Side-chain swaps in a nanobody against a metal-binding protein

Target, a metal-binding protein from Alphaproteobacteria: MPDDDQPLLHVCVTCKNAKLPAPGEDDPAHGRVLYERIAVKLQGDAEAPIAVEPIVCMANCEQGCSVAISAPGKWSYLLGHLTPDHADDLITYGAAFRASKKGTVFRSKRPASLYDAIVARFPGMLAKDEEPQT

Starting nanobody binder, numbered sequentially along its chain: QVQLVESGGGLVQAGGSLRLSCAASGSISDFSTMGWYRQAPGKQREVVATSNKYVPPYYADSVKGRFTISRDNDKNTVDLQMNNLKPEDTADYYCRASRSSGGFGRRNYWGQGTQVTVSS

Modelled complex:
Amino acid sequence: MPDDDQPLLHVCVTCKNAKLPAPGEDDPAHGRVLYERIAVKLQGDAEAPIAVEPIVCMANCEQGCSVAISAPGKWSYLLGHLTPDHADDLITYGAAFRASKKGTVFRSKRPASLYDAIVARFPGMLAKDEEPQT
Amino acid sequence: QVQLVESGGGLVQAGGSLRLSCAASGSISDFSTMGWYRQAPGKQREVVATSNKYVPPYYADSVKGRFTISRDNDKNTVDLQMNNLKPEDTADYYCRASRSSGGFGRRNYWGQGTQVTVSS
């Protein structure tokens, strides 16, 4: 029986990392490159641990690049200071998040590149798949 | 809930073509990703092709140029056109769809599968 649920990673596609060279006029923002690297990897993985989607602006552009990870019943986390080179580590982190009942992934369980990446967390909300009721 | 039903499988000679269809009980516009997977006996399931509303379609290297995934809004299906079939394409083919699961998670649904056999 296949797994019916995955955590969702939102990647800000307009964010830039101030420590990287600014993108050229015709080049995508760092967050777009990060998103596309993750998406390509996940599309070819029949056992992908997470889903990924682009988003415009998560109000964290000054600590870019930014991603948010969420799933029903888990704490949600905002990560910052990311670069496109974090793509593989974010997928590894996402698998650990999925395995964690409440979404907490202690520093010792994260890829080293993400030790200090968490900017904020917010509580899980009870999520319902509502069907029409009469 | 959501039901996915595959059709179009069968027996075909090498070099032939088949078109698989995956019909969904809800609107296919509600799914961010729909795709086709396959599993031959004794092998691991692999991604064949995916249609995603955010990026171009993905194709496994073994099927590029021969297979085309498309969404057909009139039939409410996700189709896989398979051309120049080879014996190594023999497998059970499964449709998969993904949509929101509240809290920004994703819920995935699978069809029951349709068998494709390519004879040499």

All the complexes here are computer models, so every binding outcome is a prediction rather than a measurement.

1. Problem: Binder Tyr54, in CDR2, hydrogen-bonds to target Glu53 and rests against it and Pro54; binder Arg96, in CDR3, grazes target Gln6. What do Y54G and R96W do? Solution: The mutant scores far below the starting design, which stays the best design so far. No reliable pose emerges. Removing the ring may cost packing, though the bulky tryptophan could also be responsible.

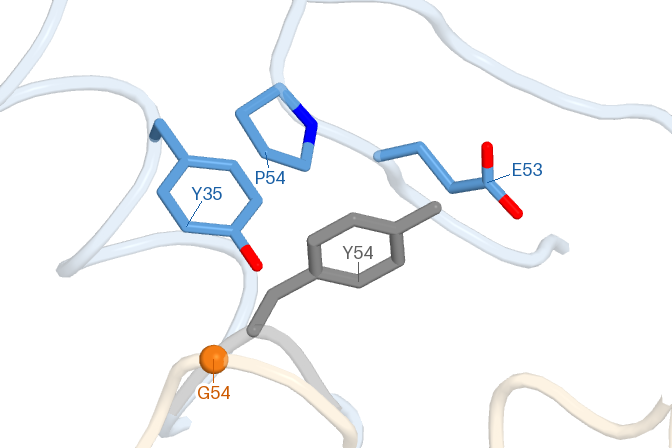
Y54G on the earlier pose near target Tyr35, Glu53 and Pro54, with the old side chain gray, the new orange and target residues blue. Only one of the repeated predictions is pictured each time, with dashes for its possible hydrogen bonds; the text goes by what most predictions agree on, which may be fewer bonds.

2. Problem: In CDR3, binder Gly102 brushes target Asp129, while binder Arg107 forms salt bridges with target Asp5 and Asp129. How do G102L and R107Q fare? Solution: They score far below the best design so far, with no trustworthy placement. Neutral glutamine cannot form salt bridges, one plausible cause.

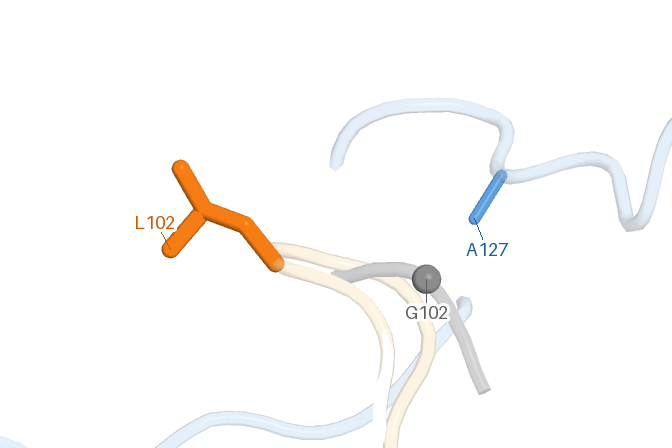
G102L on the earlier pose, with target Ala127.

3. Problem: In CDR2, binder Thr50 hydrogen-bonds to target Gln43, and binder Tyr58 lies against target Gln43 and Gly44. What follows from T50N and Y58E? Solution: The score falls below the best design so far. Asn50 only skims target Gln43, Glu58 misses Gly44, and binder Val55 loses target Tyr35. New contacts at the target's N-terminus apparently cannot repay a looser hold on this helix.

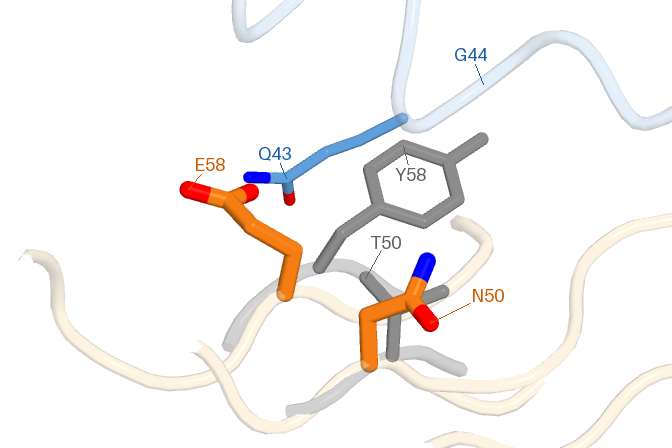
Y58E and T50N, with target Gln43 and Gly44.

4. Problem: Binder Tyr58 covers target Gln43 and Gly44, and binder Gly102 hardly meets target Asp129. What if Y58E is paired with G102F? Solution: This mutant scores far below the best design so far and finds no convincing pose. Glutamate may be unwelcome near the target's acidic Asp45 and Glu47, and phenylalanine may crowd CDR3.

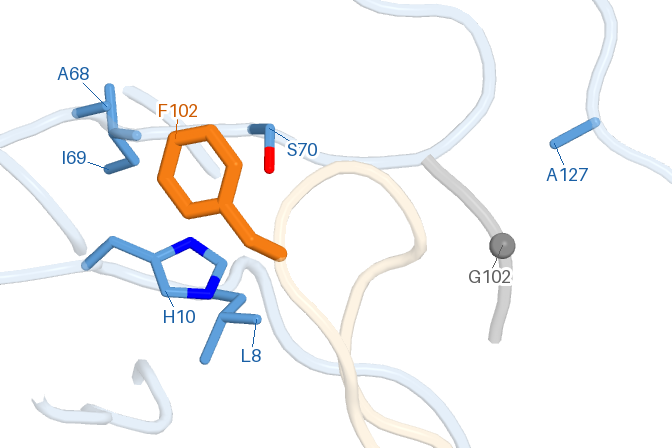
G102F on the earlier pose, with target Leu8, His10, Ser70 and Ala127.

5. Problem: Binder Gly105, in CDR3, lightly touches target Gln6, Leu8 and Ser70 through Pro72. What happens when G105F joins Y58I, which replaces the ring on target Gln43 and Gly44? Solution: Far below the best design so far is where it scores, without a dependable pose. A glycine with so many neighbors may have no room for a ring.

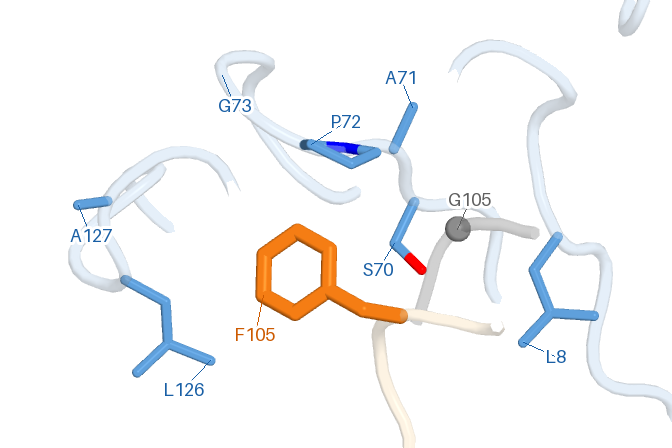
G105F, with target Leu8, Ser70, Ala71 and Pro72.

6. Problem: Y54M replaces the binder tyrosine on target Glu53 and Pro54, and G105T the glycine beside target Leu8 and Pro72. Where does this mutant land? Solution: It scores far below the best design so far, and its placement is uncertain. Methionine lacks a flat face for packing, and branched threonine may strain the loop.

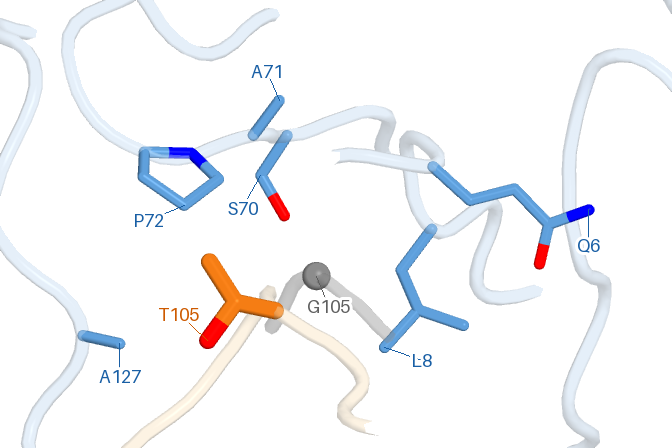
G105T, with target Gln6, Leu8, Ser70 and Pro72.

7. Problem: Binder Phe104, in CDR3, leans on target Ser70, and Arg107 pairs with target Asp5 and Asp129. What about F104S with R107K? Solution: The pair scores far below the best design so far. Ser104 makes backbone hydrogen bonds with target Ser70 and Ala71, but Lys107 merely grazes target Asp4 and Asp5. The salt bridges are gone, suggesting that arginine's reach and forked tip matter beyond its charge.

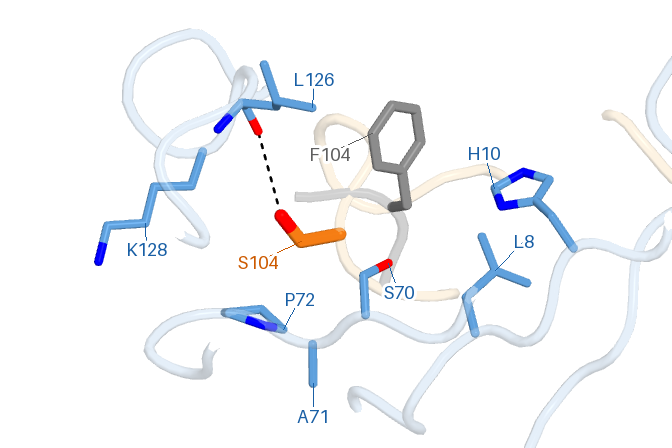
F104S, with target Ser70, Ala71 and Pro72.

8. Problem: Binder Ser101, in CDR3, brushes target Pro72 and Asp129. How does S101Y do alongside R107Q, at the arginine bridging target Asp5 and Asp129? Solution: With no credible pose, the mutant scores far below the best design so far. Lost charge pairing is again a suspect, though the tyrosine's effect cannot be separated.

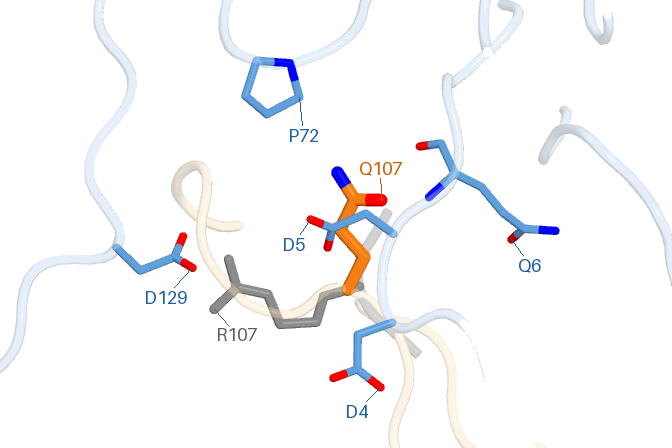
R107Q on the earlier pose, with target Asp4, Asp5 and Asp129.

9. Problem: Two binder rings change, Y58Q over target Gln43 and Gly44, and F104R over target Ser70. What results? Solution: The score sits far below the best design so far, and no pose is convincing. Glutamine may cover the helix poorly, while arginine brings a charge near target Leu8.

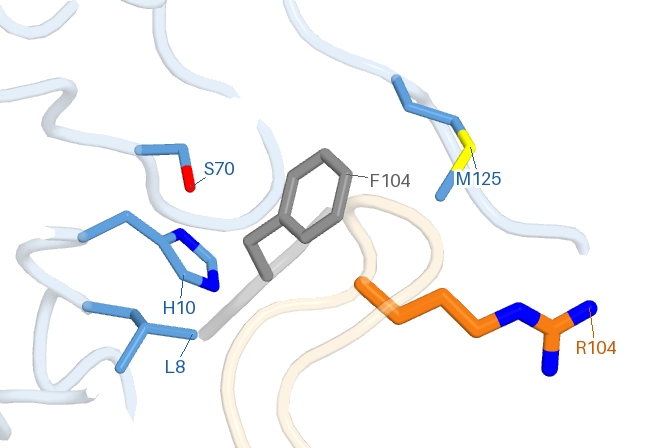
F104R, with target Leu8, His10, Ser70 and Met125.

10. Problem: Binder Ser32, in CDR1, skims target Glu53, and Gly103, in CDR3, has no lasting contact. What do S32V and G103Y bring? Solution: This mutant scores above the best design so far and replaces it. Val32 still only skims, but Tyr103 packs against target Leu126. Binder Arg96, Asn108 and Tyr109 gain contacts with target Gln6, Asp4 and Asp3, respectively. Added hydrophobic packing may steady the loop, though neither swap is tested alone.

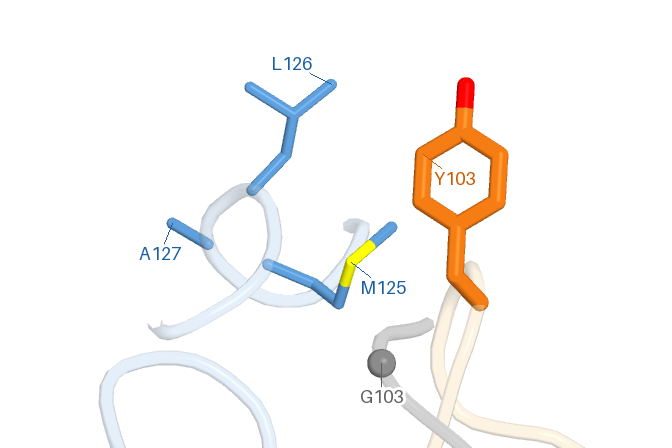
G103Y, with target Met125, Leu126 and Ala127.

11. Problem: With Val32 and Tyr103 carried forward, Y58N changes the ring on target Gln43 and Gly44, and G105A the glycine grazing target Pro72 and its surroundings. How do they compare? Solution: They score below the best design so far. Ala105 packs on target Pro72 and binder Phe104 gains backbone hydrogen bonds, but Asn58 loses target Gly44. Reduced coverage of the helix may outweigh those gains.

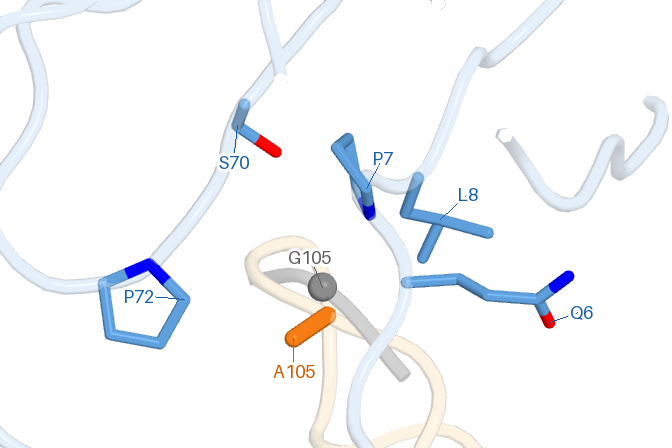
G105A, with target Gln6, Leu8, Ser70 and Pro72.

12. Problem: Binder Val32 hardly touches target Glu53, while Asn108, in CDR3, hydrogen-bonds to target Asp4 and Gln6. What comes of V32W and N108Q? Solution: The mutant scores far below the best design so far and lacks a reliable pose. Glutamine's extra carbon may misplace the amide, or tryptophan may be too large.

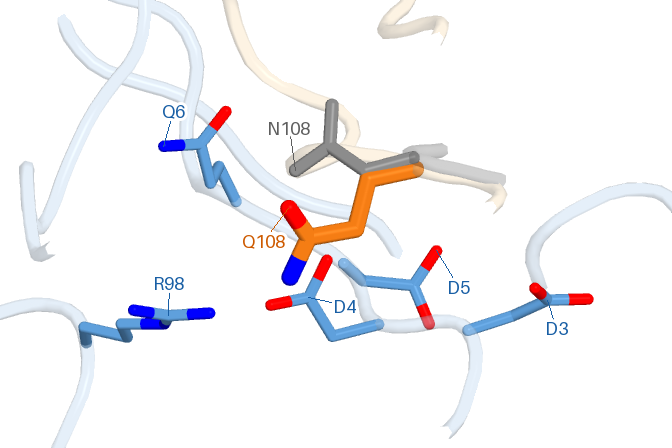
N108Q on the earlier pose, with target Asp3, Asp4, Asp5 and Gln6.

13. Problem: Binder Phe104 rests on target Ser70 and Met125. Binder Arg106 pairs its backbone with target Gln6, lies along Leu8 and Ala51, and salt-bridges Glu53. What do F104I and R106S do? Solution: No dependable pose appears, and the score drops far below the best design so far. Serine offers neither arginine's long packing surface nor its charge, a likely cost.

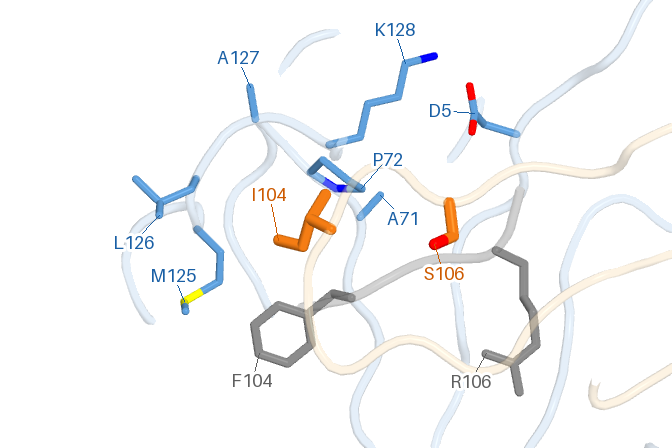
R106S and F104I on the earlier pose, with target Asp5, Pro72, Met125 and Leu126.

14. Problem: Binder Tyr54 and Arg106 both contact target Glu53. What happens with Y54G and R106F? Solution: Together they score far below the best design so far, leaving the placement uncertain. Neither replacement has a polar side chain, so the target's glutamate probably loses both partners.

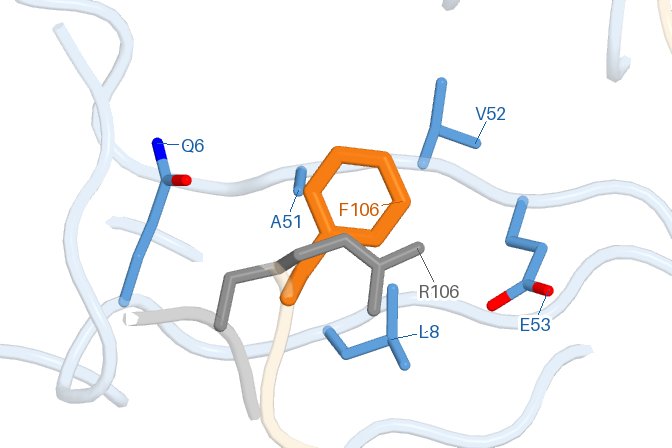
R106F, with target Gln6, Leu8, Ala51 and Glu53.

15. Problem: Binder Pro56, in CDR2, brushes target Gln43, and Arg107 salt-bridges target Asp5. How do P56T and R107N fare? Solution: This mutant scores far below the best design so far, with no trustworthy pose. Short, neutral asparagine cannot keep the salt bridge, and losing proline may loosen CDR2.

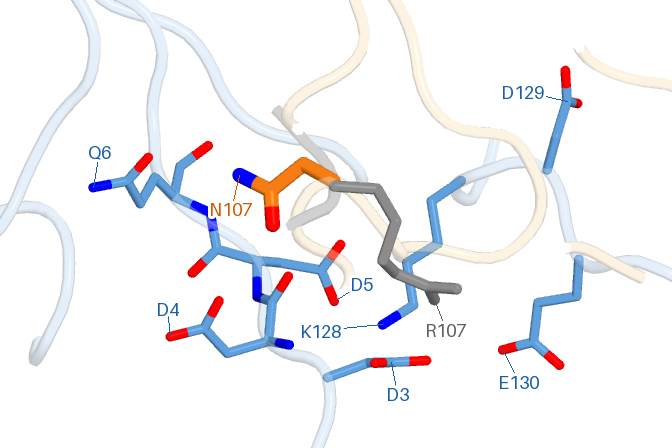
R107N on the earlier pose, with target Asp4, Asp5 and Asp129.

16. Problem: G105A adds a methyl near target Pro72, and R106K changes the binder's partner for target Gln6, Leu8, Ala51 and Glu53. What is the effect? Solution: The score comes in far below the best design so far. The binder shifts, leaving both new residues grazing target Asp4 and the C-terminal tail. Since Ala105 sat against target Pro72 in mutant 11, lysine is the likelier cause.

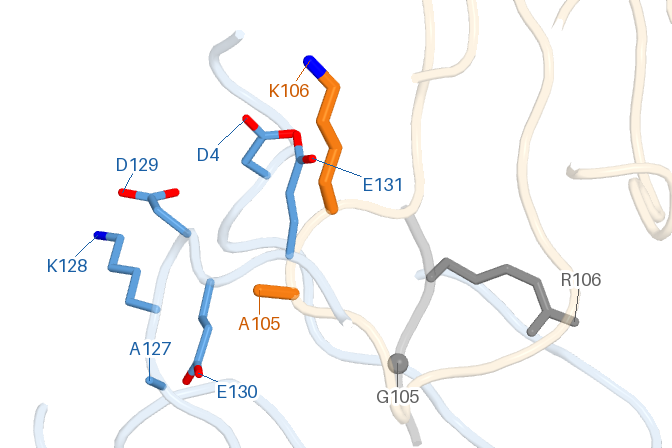
R106K and G105A, with the old binder laid onto the new pose, near target Asp4 and Ala127 through Glu131.

17. Problem: Binder Pro57, in CDR2, has no lasting contact, and Gly105 lightly touches target Gln6 through Leu8 and Ser70 through Pro72. What about P57I with G105S? Solution: The mutant scores above the best design so far, and both swaps are kept. Ser105 packs on target Pro72, and binder Phe104 gains a backbone hydrogen bond to target Ser70. Binder Ser100 now hydrogen-bonds to target Glu53, while Tyr54 no longer does. A small side chain seems to fit at 105, though Ile57, still without steady contact, could help indirectly.

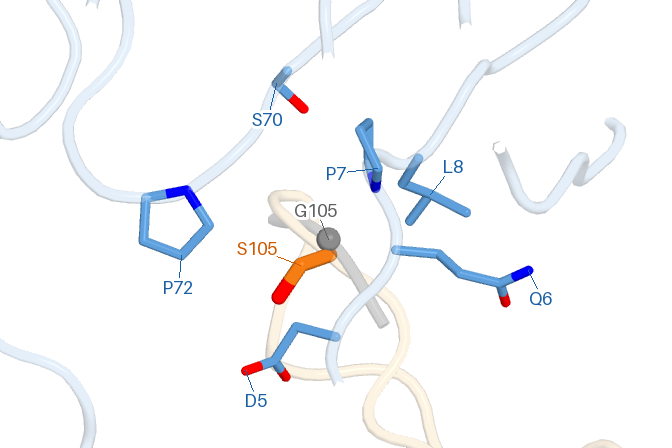
G105S, with target Gln6, Leu8, Ser70 and Pro72.

18. Problem: Binder Val55, in CDR2, packs on target Tyr35 and Gln43, and Phe104 makes backbone hydrogen bonds with target Ser70 and Ala71. Where do V55L and F104G lead? Solution: They score above the best design so far and are retained. Leu55 additionally reaches target Ala39, while Gly104 keeps the bond to target Ser70. Binder Tyr103 trades target His10 and Ser70 for Leu126. Longer leucine probably covers the helix more fully, and glycine may let CDR3 settle, but their shares are unknown.

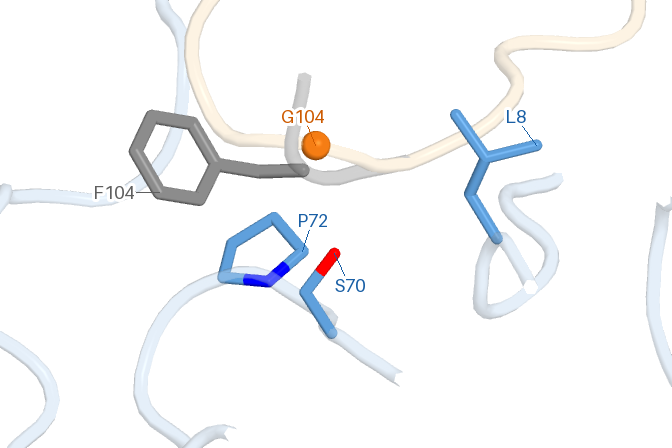
F104G, with target Leu8, Ser70 and Pro72.

Mutant 18 is the best overall, carrying S32V, V55L, P57I, G103Y, F104G and G105S. It scores far above the start, with a confidently predicted interface.

Final sequence: QVQLVESGGGLVQAGGSLRLSCAASGSISDFVTMGWYRQAPGKQREVVATSNKYLPIYYADSVKGRFTISRDNDKNTVDLQMNNLKPEDTADYYCRASRSSGYGSRRNYWGQGTQVTVSS

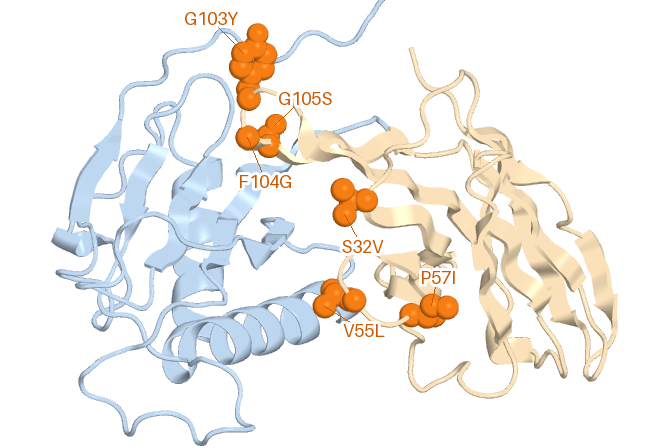
The final complex, with the target pale blue, the binder pale orange and the changed side chains as orange spheres.

What does this target want? Since the swaps come in pairs, single-position lessons are inferences. The predictions favor binder arginines at 106 and 107, pairing with target Glu53 and Asp5. Along the target's N-terminus they favor the hydrogen bonds of binder Arg96 and Asn108, with Tyr109 and Trp110 packing alongside.

On the target's helical face, they favor leucine at binder position 55 and tyrosine at 58, while binder Tyr54 covers target Glu53 and Pro54. Framework residues Tyr37, Arg45 and Val47 gather around target Ala46. In CDR3, they favor Tyr103 against target Pro72 and Leu126 through Lys128, followed by small Gly104 and Ser105 beside target Ser70 and Pro72.

The predictions argue against replacing either arginine at 106 or 107, even with lysine, against removing the rings at 54 and 58, and against large side chains at 102 or large or branched ones at 105.